Side-chain chemistry of a minibinder for a DUF3168 domain-containing protein

How does a small helical protein grip a surface that mixes charged groups, exposed backbone and nonpolar side chains? This site on a DUF3168 domain-containing protein sets an acidic loop beside strands that carry both hydrophobic and basic residues. A binder must cover nonpolar surface while giving polar groups partners to replace the water they lose.

Target sequence: MVEKTIKDYLQTSLGIPVRLEEEDNLGNEYVLIEKTGSGAEDHIKRATLAIQSYSMSLYGAAELNERVKEAMEKCIELDDICRCDLNSDYNYTDTSRKKYRYQAVFDIVHY

Starting binder, 87 residues: NMEKELKELKQKLKSGEASIEDLKRIVDIYKKSNSDYIHFRALKLAQRYLKKNPNSKEAKEIVEELKELAKGSSPTGKMFLEIFEAQ

Predicted complex (target, then binder):
Amino acid sequence: MVEKTIKDYLQTSLGIPVRLEEEDNLGNEYVLIEKTGSGAEDHIKRATLAIQSYSMSLYGAAELNERVKEAMEKCIELDDICRCDLNSDYNYTDTSRKKYRYQAVFDIVHY
Amino acid sequence: NMEKELKELKQKLKSGEASIEDLKRIVDIYKKSNSDYIHFRALKLAQRYLKKNPNSKEAKEIVEELKELAKGSSPTGKMFLEIFEAQ
């Protein structure tokens, strides 16, 4: 599962909780990863990952999002990752839960 | 075994100690294997070498040889494009 591979990579790179689903007790700063799409052709797999950076402030979420983007630029160093392209990123504050977050969407090609 | 050797070659590349002979060895591993995974790993390492040695004419020539080898099957030809060329 490429989302598990990226979760482990980002957790090591960022030194904060990174998860594939919302959990209790994640603290003030954490990252969630959602695979929003996937496909495969001829042993080449494609995935779209929405990576959400949560913080105590909008500035904090934006800053964490920049750290996520920097780490993702280097994820092609992982054995099974072929390409990783930033699709888009934006303020994605969860107004219903009153949580500051940024979202960065990546298109990944992997084995 | 080839996977272990590719891991060792990856570490040489990461440390900046890889040479053109290591790139030649990566291509040799590609040629000697019929495994799509070994081919994929070899292509990635060759790309990493070229990225770290962008002005090496010899590295460019070896990667062109690798491109011709990869065209020999649909999976590896597509892998080469995804690894080496932007879309």

Initially, helices 1 and 3 of the binder meet the region around the target's Glu77, Asp79 and Asp80, while helix 5 lies against target residues that include His43, Ile44 and Val109. All structures and binding outcomes here are computed predictions, not measurements. Each mutant is made from, and compared with, the best design so far, called the template.

Mutant 1. Changing the binder's Phe40 to Asp is predicted to weaken binding greatly. In the template, this helix 3 ring rests on the target's Asp80, Cys82 and Tyr111; with aspartate, no reliable bound arrangement emerges. The change probably both removes packing surface and brings a negative charge up to an acidic loop. The template stays.

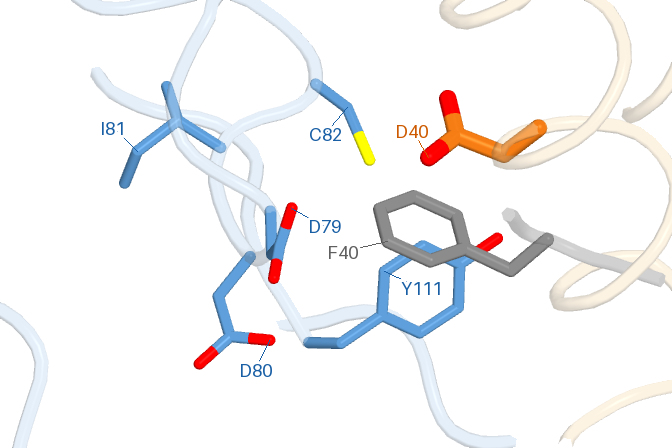
Phe40 to Asp, with the old side chain gray, the new one orange, and target residues Asp79, Asp80, Ile81, Cys82 and Tyr111 blue. Throughout, dashed lines are the polar contacts of just the one model drawn; a bond that most other predictions lack is treated as absent in the text.

Mutant 2. Introduced into helix 5 of the binder, Ile83 to Phe is about neutral for predicted binding. Isoleucine only grazes the target's Cys82, whereas the larger ring packs against Cys82 and Val109. Meanwhile, the binder's Glu82 loses its packing on target Val109 and its salt bridge to target Arg83. Gains and losses may cancel, and the change is not kept.

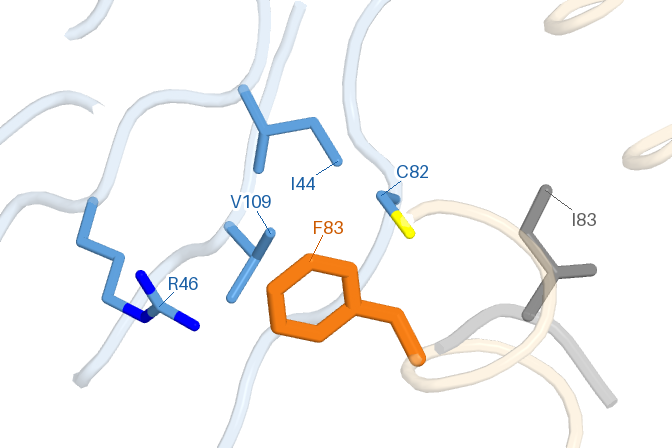
Ile83 to Phe, with the old binder overlaid on the new pose, beside target Ile44, Arg46, Cys82 and Val109.

Mutant 3. Our model estimates that Arg41 to Ile together with Glu82 to Asp diminishes binding. On binder helix 3, Arg41 forms a salt bridge with target Asp79, which isoleucine scarcely reaches. On helix 5, the shorter aspartate loses glutamate's bridges to target Arg46 and Arg83 and its packing on Val109. The binder's Lys78 also loses its bridges, although new contacts form elsewhere with target His43 and Ile44. Lost charge pairing is a plausible cause, but the cost cannot be divided between the changes. Neither is kept.

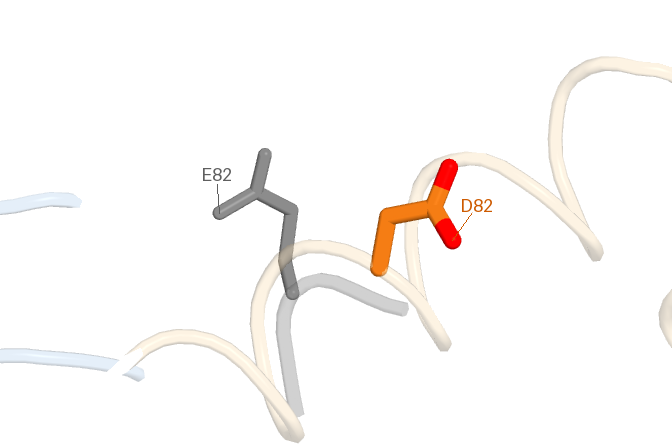
Glu82 to Asp, with the old binder overlaid on the new pose and no target residue near enough to draw.

Mutant 4. With Arg41 to Met introduced alone, the binder's predicted affinity falls. Methionine is long and flexible but uncharged, and it preserves neither arginine's salt bridge to target Asp79 nor its packing there. This suggests that a positive charge matters opposite the acidic loop, and Arg41 remains.

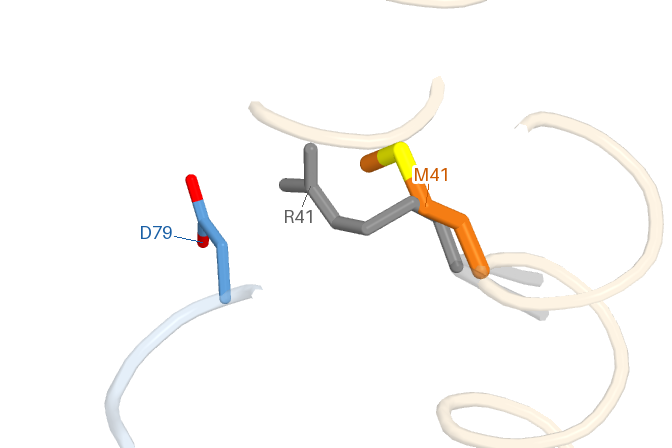
Arg41 to Met, shown with the target's Asp79.

Mutant 5. Once Tyr37 is changed to Phe in binder helix 3, the modelled interaction is undermined. The ring still lies against target Tyr111, but without the hydroxyl it cannot hydrogen-bond to target Asp80. Other contacts shift too: the binder's Arg41 gains polar contacts, while its Lys10 and Lys44 lose bonds to the target backbone. A polar partner for Asp80 appears useful here, and the template keeps tyrosine.

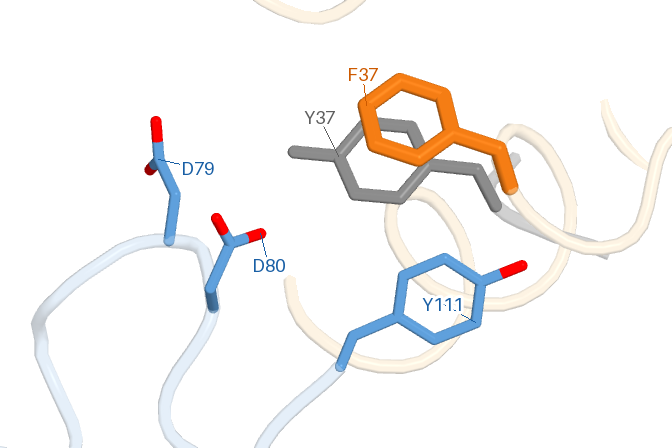
Tyr37 to Phe, shown with the target's Asp79, Asp80 and Tyr111.

Mutant 6. The pair Lys10 to Ile and Arg48 to Lys is predicted to weaken binding. From binder helix 1, Lys10 hydrogen-bonds to the backbone of target Glu77 and pairs with target Asp79; isoleucine makes no lasting contact. Position 48, on helix 3, only brushes Glu77 with either side chain. The contacts point toward the loss of Lys10, although the pair does not isolate it. Both changes are dropped.

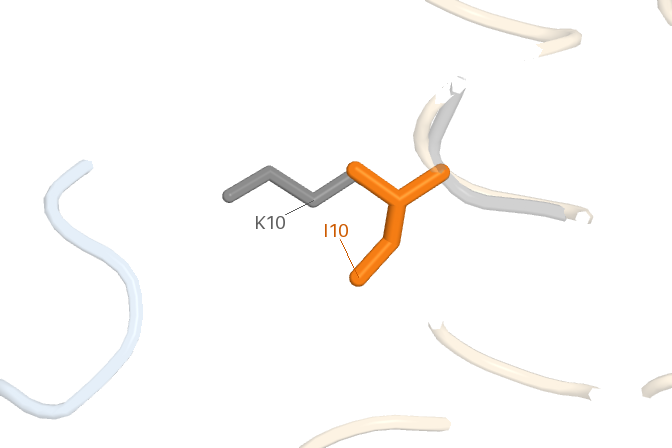
Lys10 to Ile, with the old binder overlaid on the new pose and no target residue close enough to show.

Mutant 7. Introduced into this binder, Phe40 to Ser is a large setback for predicted binding. Serine is too small to replace the ring against target Asp80, Cys82 and Tyr111, and the binder can no longer be placed with confidence. Because serine is uncharged, repulsion alone is unlikely to explain the earlier aspartate result: losing the ring itself seems costly. The template is unchanged.

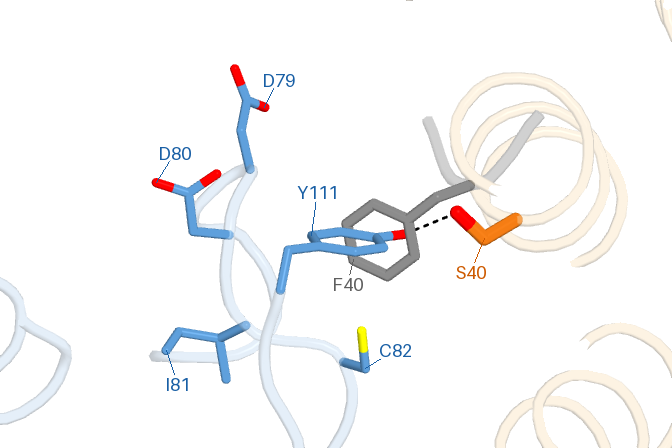
Phe40 to Ser, shown with the target's Asp79, Asp80, Ile81, Cys82 and Tyr111.

Mutant 8. Our model estimates that Tyr37 to Arg with Glu82 to Phe leaves binding about the same. The binder's Arg37 keeps contact with target Tyr111 and replaces the hydrogen bond to target Asp80 with a salt bridge. Its Phe82 trades salt bridges for broader packing, across target Ile44, Arg46 and Val109. Each may be a fair exchange, or one change may offset the other. Neither is carried forward.

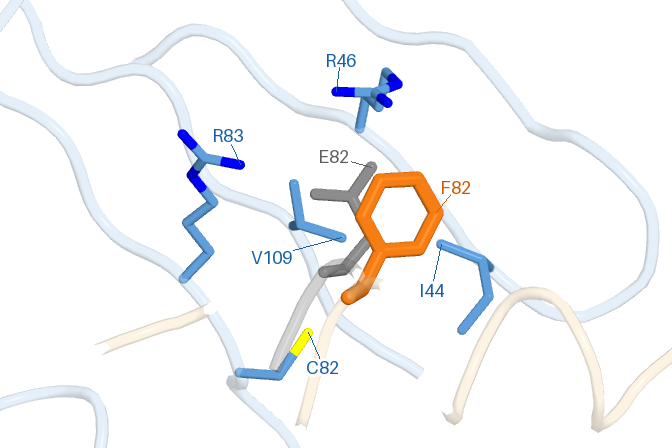
Glu82 to Phe, shown with the target's Ile44, Arg46, Cys82, Arg83 and Val109.

Mutant 9. With Lys14 to Phe introduced in helix 1, the binder's predicted affinity rises. Lysine has no stable contact with the target, whereas the ring settles against target Glu77. Even a charged residue such as glutamate has methylene groups to pack on, which may explain the gain. It comes although binder Pro75 leaves target His43 and binder Glu82 loses its bridge to target Arg46. This mutant becomes the template.

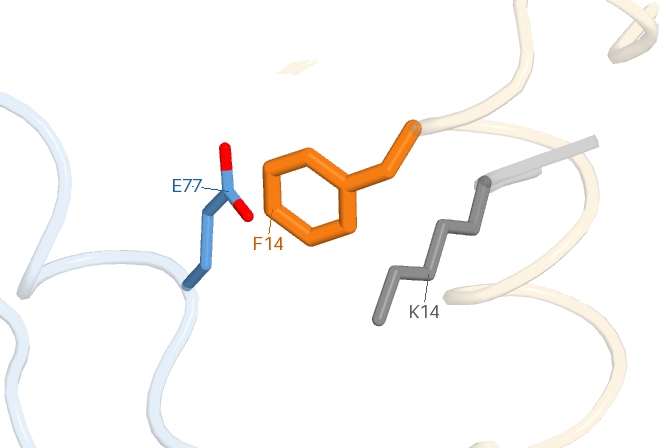
Lys14 to Phe, shown with the target's Glu77.

Mutant 10. Once Phe40 to Tyr and Thr76 to Val are made, the modelled interaction is greatly strengthened. The binder's Tyr40 keeps the old ring contacts, adds packing on target Asp79, and hydrogen-bonds to the backbone of Asp79 and Asp80. On helix 5, valine puts a methyl in place of threonine's hydroxyl and packs against target His43, which threonine hardly reaches. The binder's Phe80 also meets His43, and its Gln87 bonds to the backbone of target Cys82. Either change could contribute, and both join Phe14 in the new template.

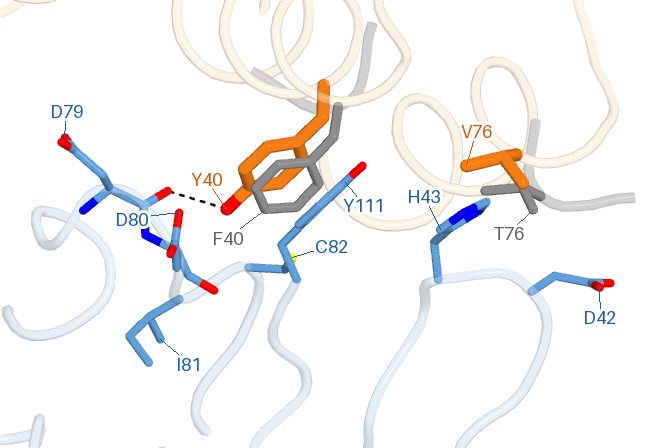
Phe40 to Tyr and Thr76 to Val, shown with target residues including His43, Asp79, Asp80, Cys82 and Tyr111.

Mutant 11. Changing Ala46 to Gly in binder helix 3 is predicted to weaken binding. Neither residue makes a persistent target contact, so the contacts do not explain the result. Glycine's flexibility may destabilize the helix that presents Tyr40 and its neighbors. Alanine stays.

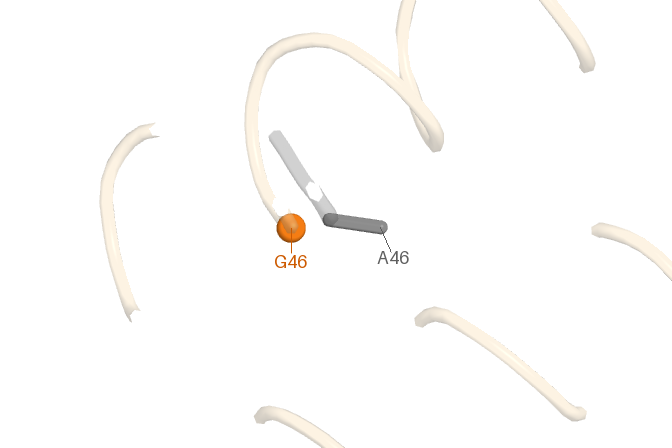
Ala46 to Gly, with no target residue near enough to draw.

Mutant 12. Introduced together into helix 3, Tyr40 to Lys and Arg48 to Gln are a severe setback for predicted binding. In the template, Tyr40 lies against the acidic loop and Arg48 now forms a salt bridge with target Glu77; the mutant yields no trustworthy complex. The two effects cannot be separated, but the result fits a need for a ring at position 40 that a complementary charge cannot meet. Neither change is kept.

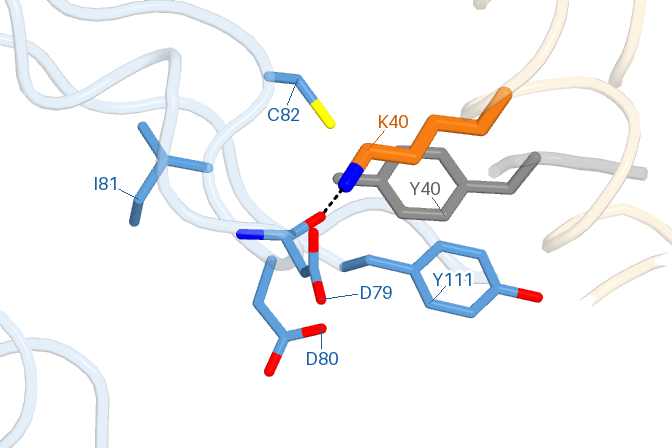
Tyr40 to Lys, shown with the target's Asp79, Asp80, Ile81, Cys82 and Tyr111.

Mutant 13. Our model estimates that Phe84 to Tyr, on binder helix 5, diminishes binding. Phenylalanine rests against target Cys82, but tyrosine loses that contact, and the binder's Phe80 also comes away from target His43, Ile44 and Tyr111. The added hydroxyl may be hard to accommodate in this nonpolar cluster, where, unlike that of Tyr40, it finds no partner on the target. Phe84 is retained.

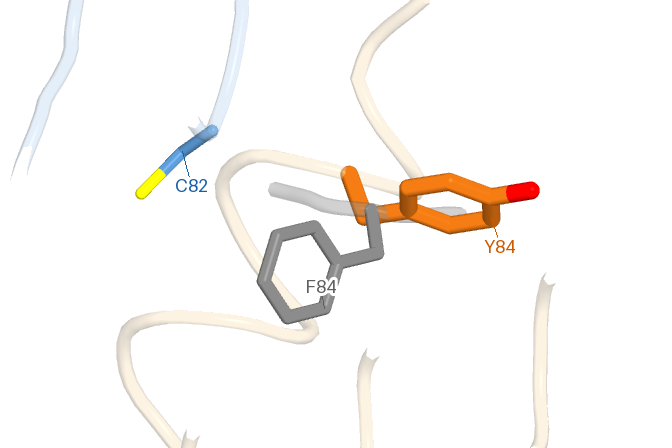
Phe84 to Tyr, shown with the target's Cys82.

Mutant 14. With Ala86 to Lys introduced in helix 5, the binder's predicted affinity falls sharply. Alanine only skims target Arg83, whereas lysine brings a positive charge close to target Arg46. The binder's Ile83 gains contact with target Cys82, but its Tyr40 and Phe80 both lose some packing. Repulsion probably disturbs the fit well beyond the changed residue. The template stands.

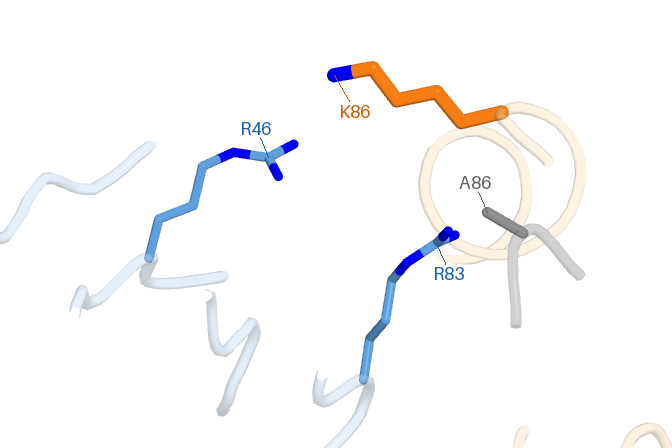
Ala86 to Lys, with the old binder overlaid on the new pose, beside target Arg46 and Arg83.

Mutant 15. Once Leu81 is changed to Ala in binder helix 5, the modelled interaction is badly undermined. Neither side chain holds a target contact, yet binder Phe80 loses its packing on target His43, as does binder Gln87 on target Arg83. The effect appears indirect: leucine may brace helix 5 against the rest of the binder. Leu81 stays.

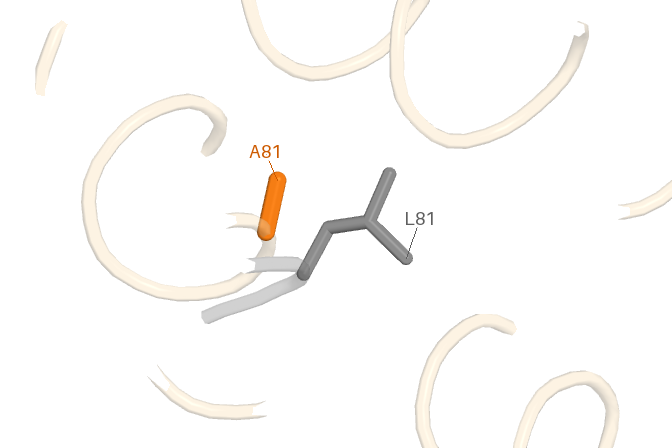
Leu81 to Ala, with no target residue close enough to show.

Mutant 16. Changing the binder's Phe14 to Asp is predicted to weaken binding. Packing on target Glu77 disappears, binder Arg48 exchanges its salt bridge with that residue for a backbone hydrogen bond, and binder Tyr40 loses its bond to the backbone of target Asp80. Since lysine also fares worse than phenylalanine here, lost packing is a likely cause, perhaps compounded by placing an acid near Glu77. The change is discarded.

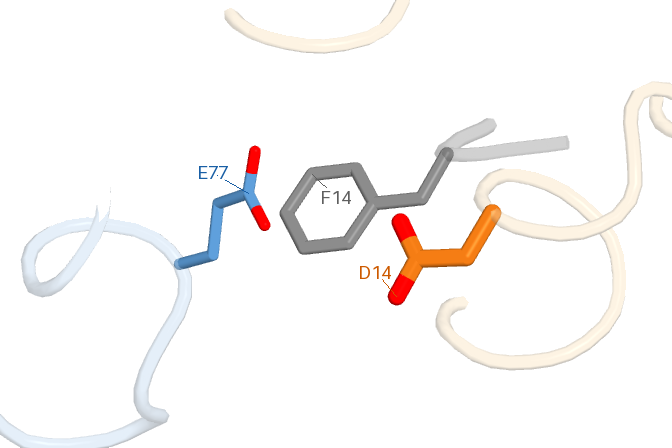
Phe14 to Asp, shown with the target's Glu77.

The best design overall is mutant 10, which carries Lys14 to Phe, Phe40 to Tyr and Thr76 to Val. It is predicted to bind far better than the starting binder, and its interface is modelled with confidence.

Final sequence: NMEKELKELKQKLFSGEASIEDLKRIVDIYKKSNSDYIHYRALKLAQRYLKKNPNSKEAKEIVEELKELAKGSSPVGKMFLEIFEAQ

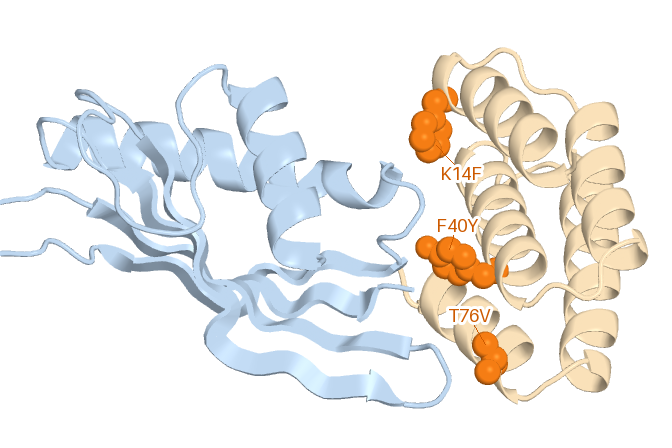
The whole final complex, with the target pale blue, the binder pale orange, and side chains that differ from the start as orange spheres.

What does this target want from a binder? The predictions favor an aromatic ring at binder position 40, against target Asp80, Cys82 and Tyr111; in the best design it is a tyrosine that also bonds to the loop backbone. Around it, they favor positive charges and hydrogen-bond donors: the binder's Lys10 and Arg41 pair with target Asp79, and its Tyr37 bonds to target Asp80. The binder's Lys44, never varied, engages the target backbone, while its Phe14 and Arg48 meet target Glu77 through packing and charge respectively.

Along helix 5, the favored surface is largely nonpolar. The binder's Val76, Met79, Phe80, Ile83 and Phe84 cover the target patch around His43, Ile44, Cys82 and Val109, with binder Gln87 adding a hydrogen bond to the target backbone. The predictions argue against small or charged residues at binder position 40, nonpolar replacements for the acidic loop's partners, aspartate at 14, tyrosine at 84, and a positive charge at 86 near target Arg46. They also favor keeping the binder's Ala46 and Leu81, which probably support the binding helices without engaging the target themselves.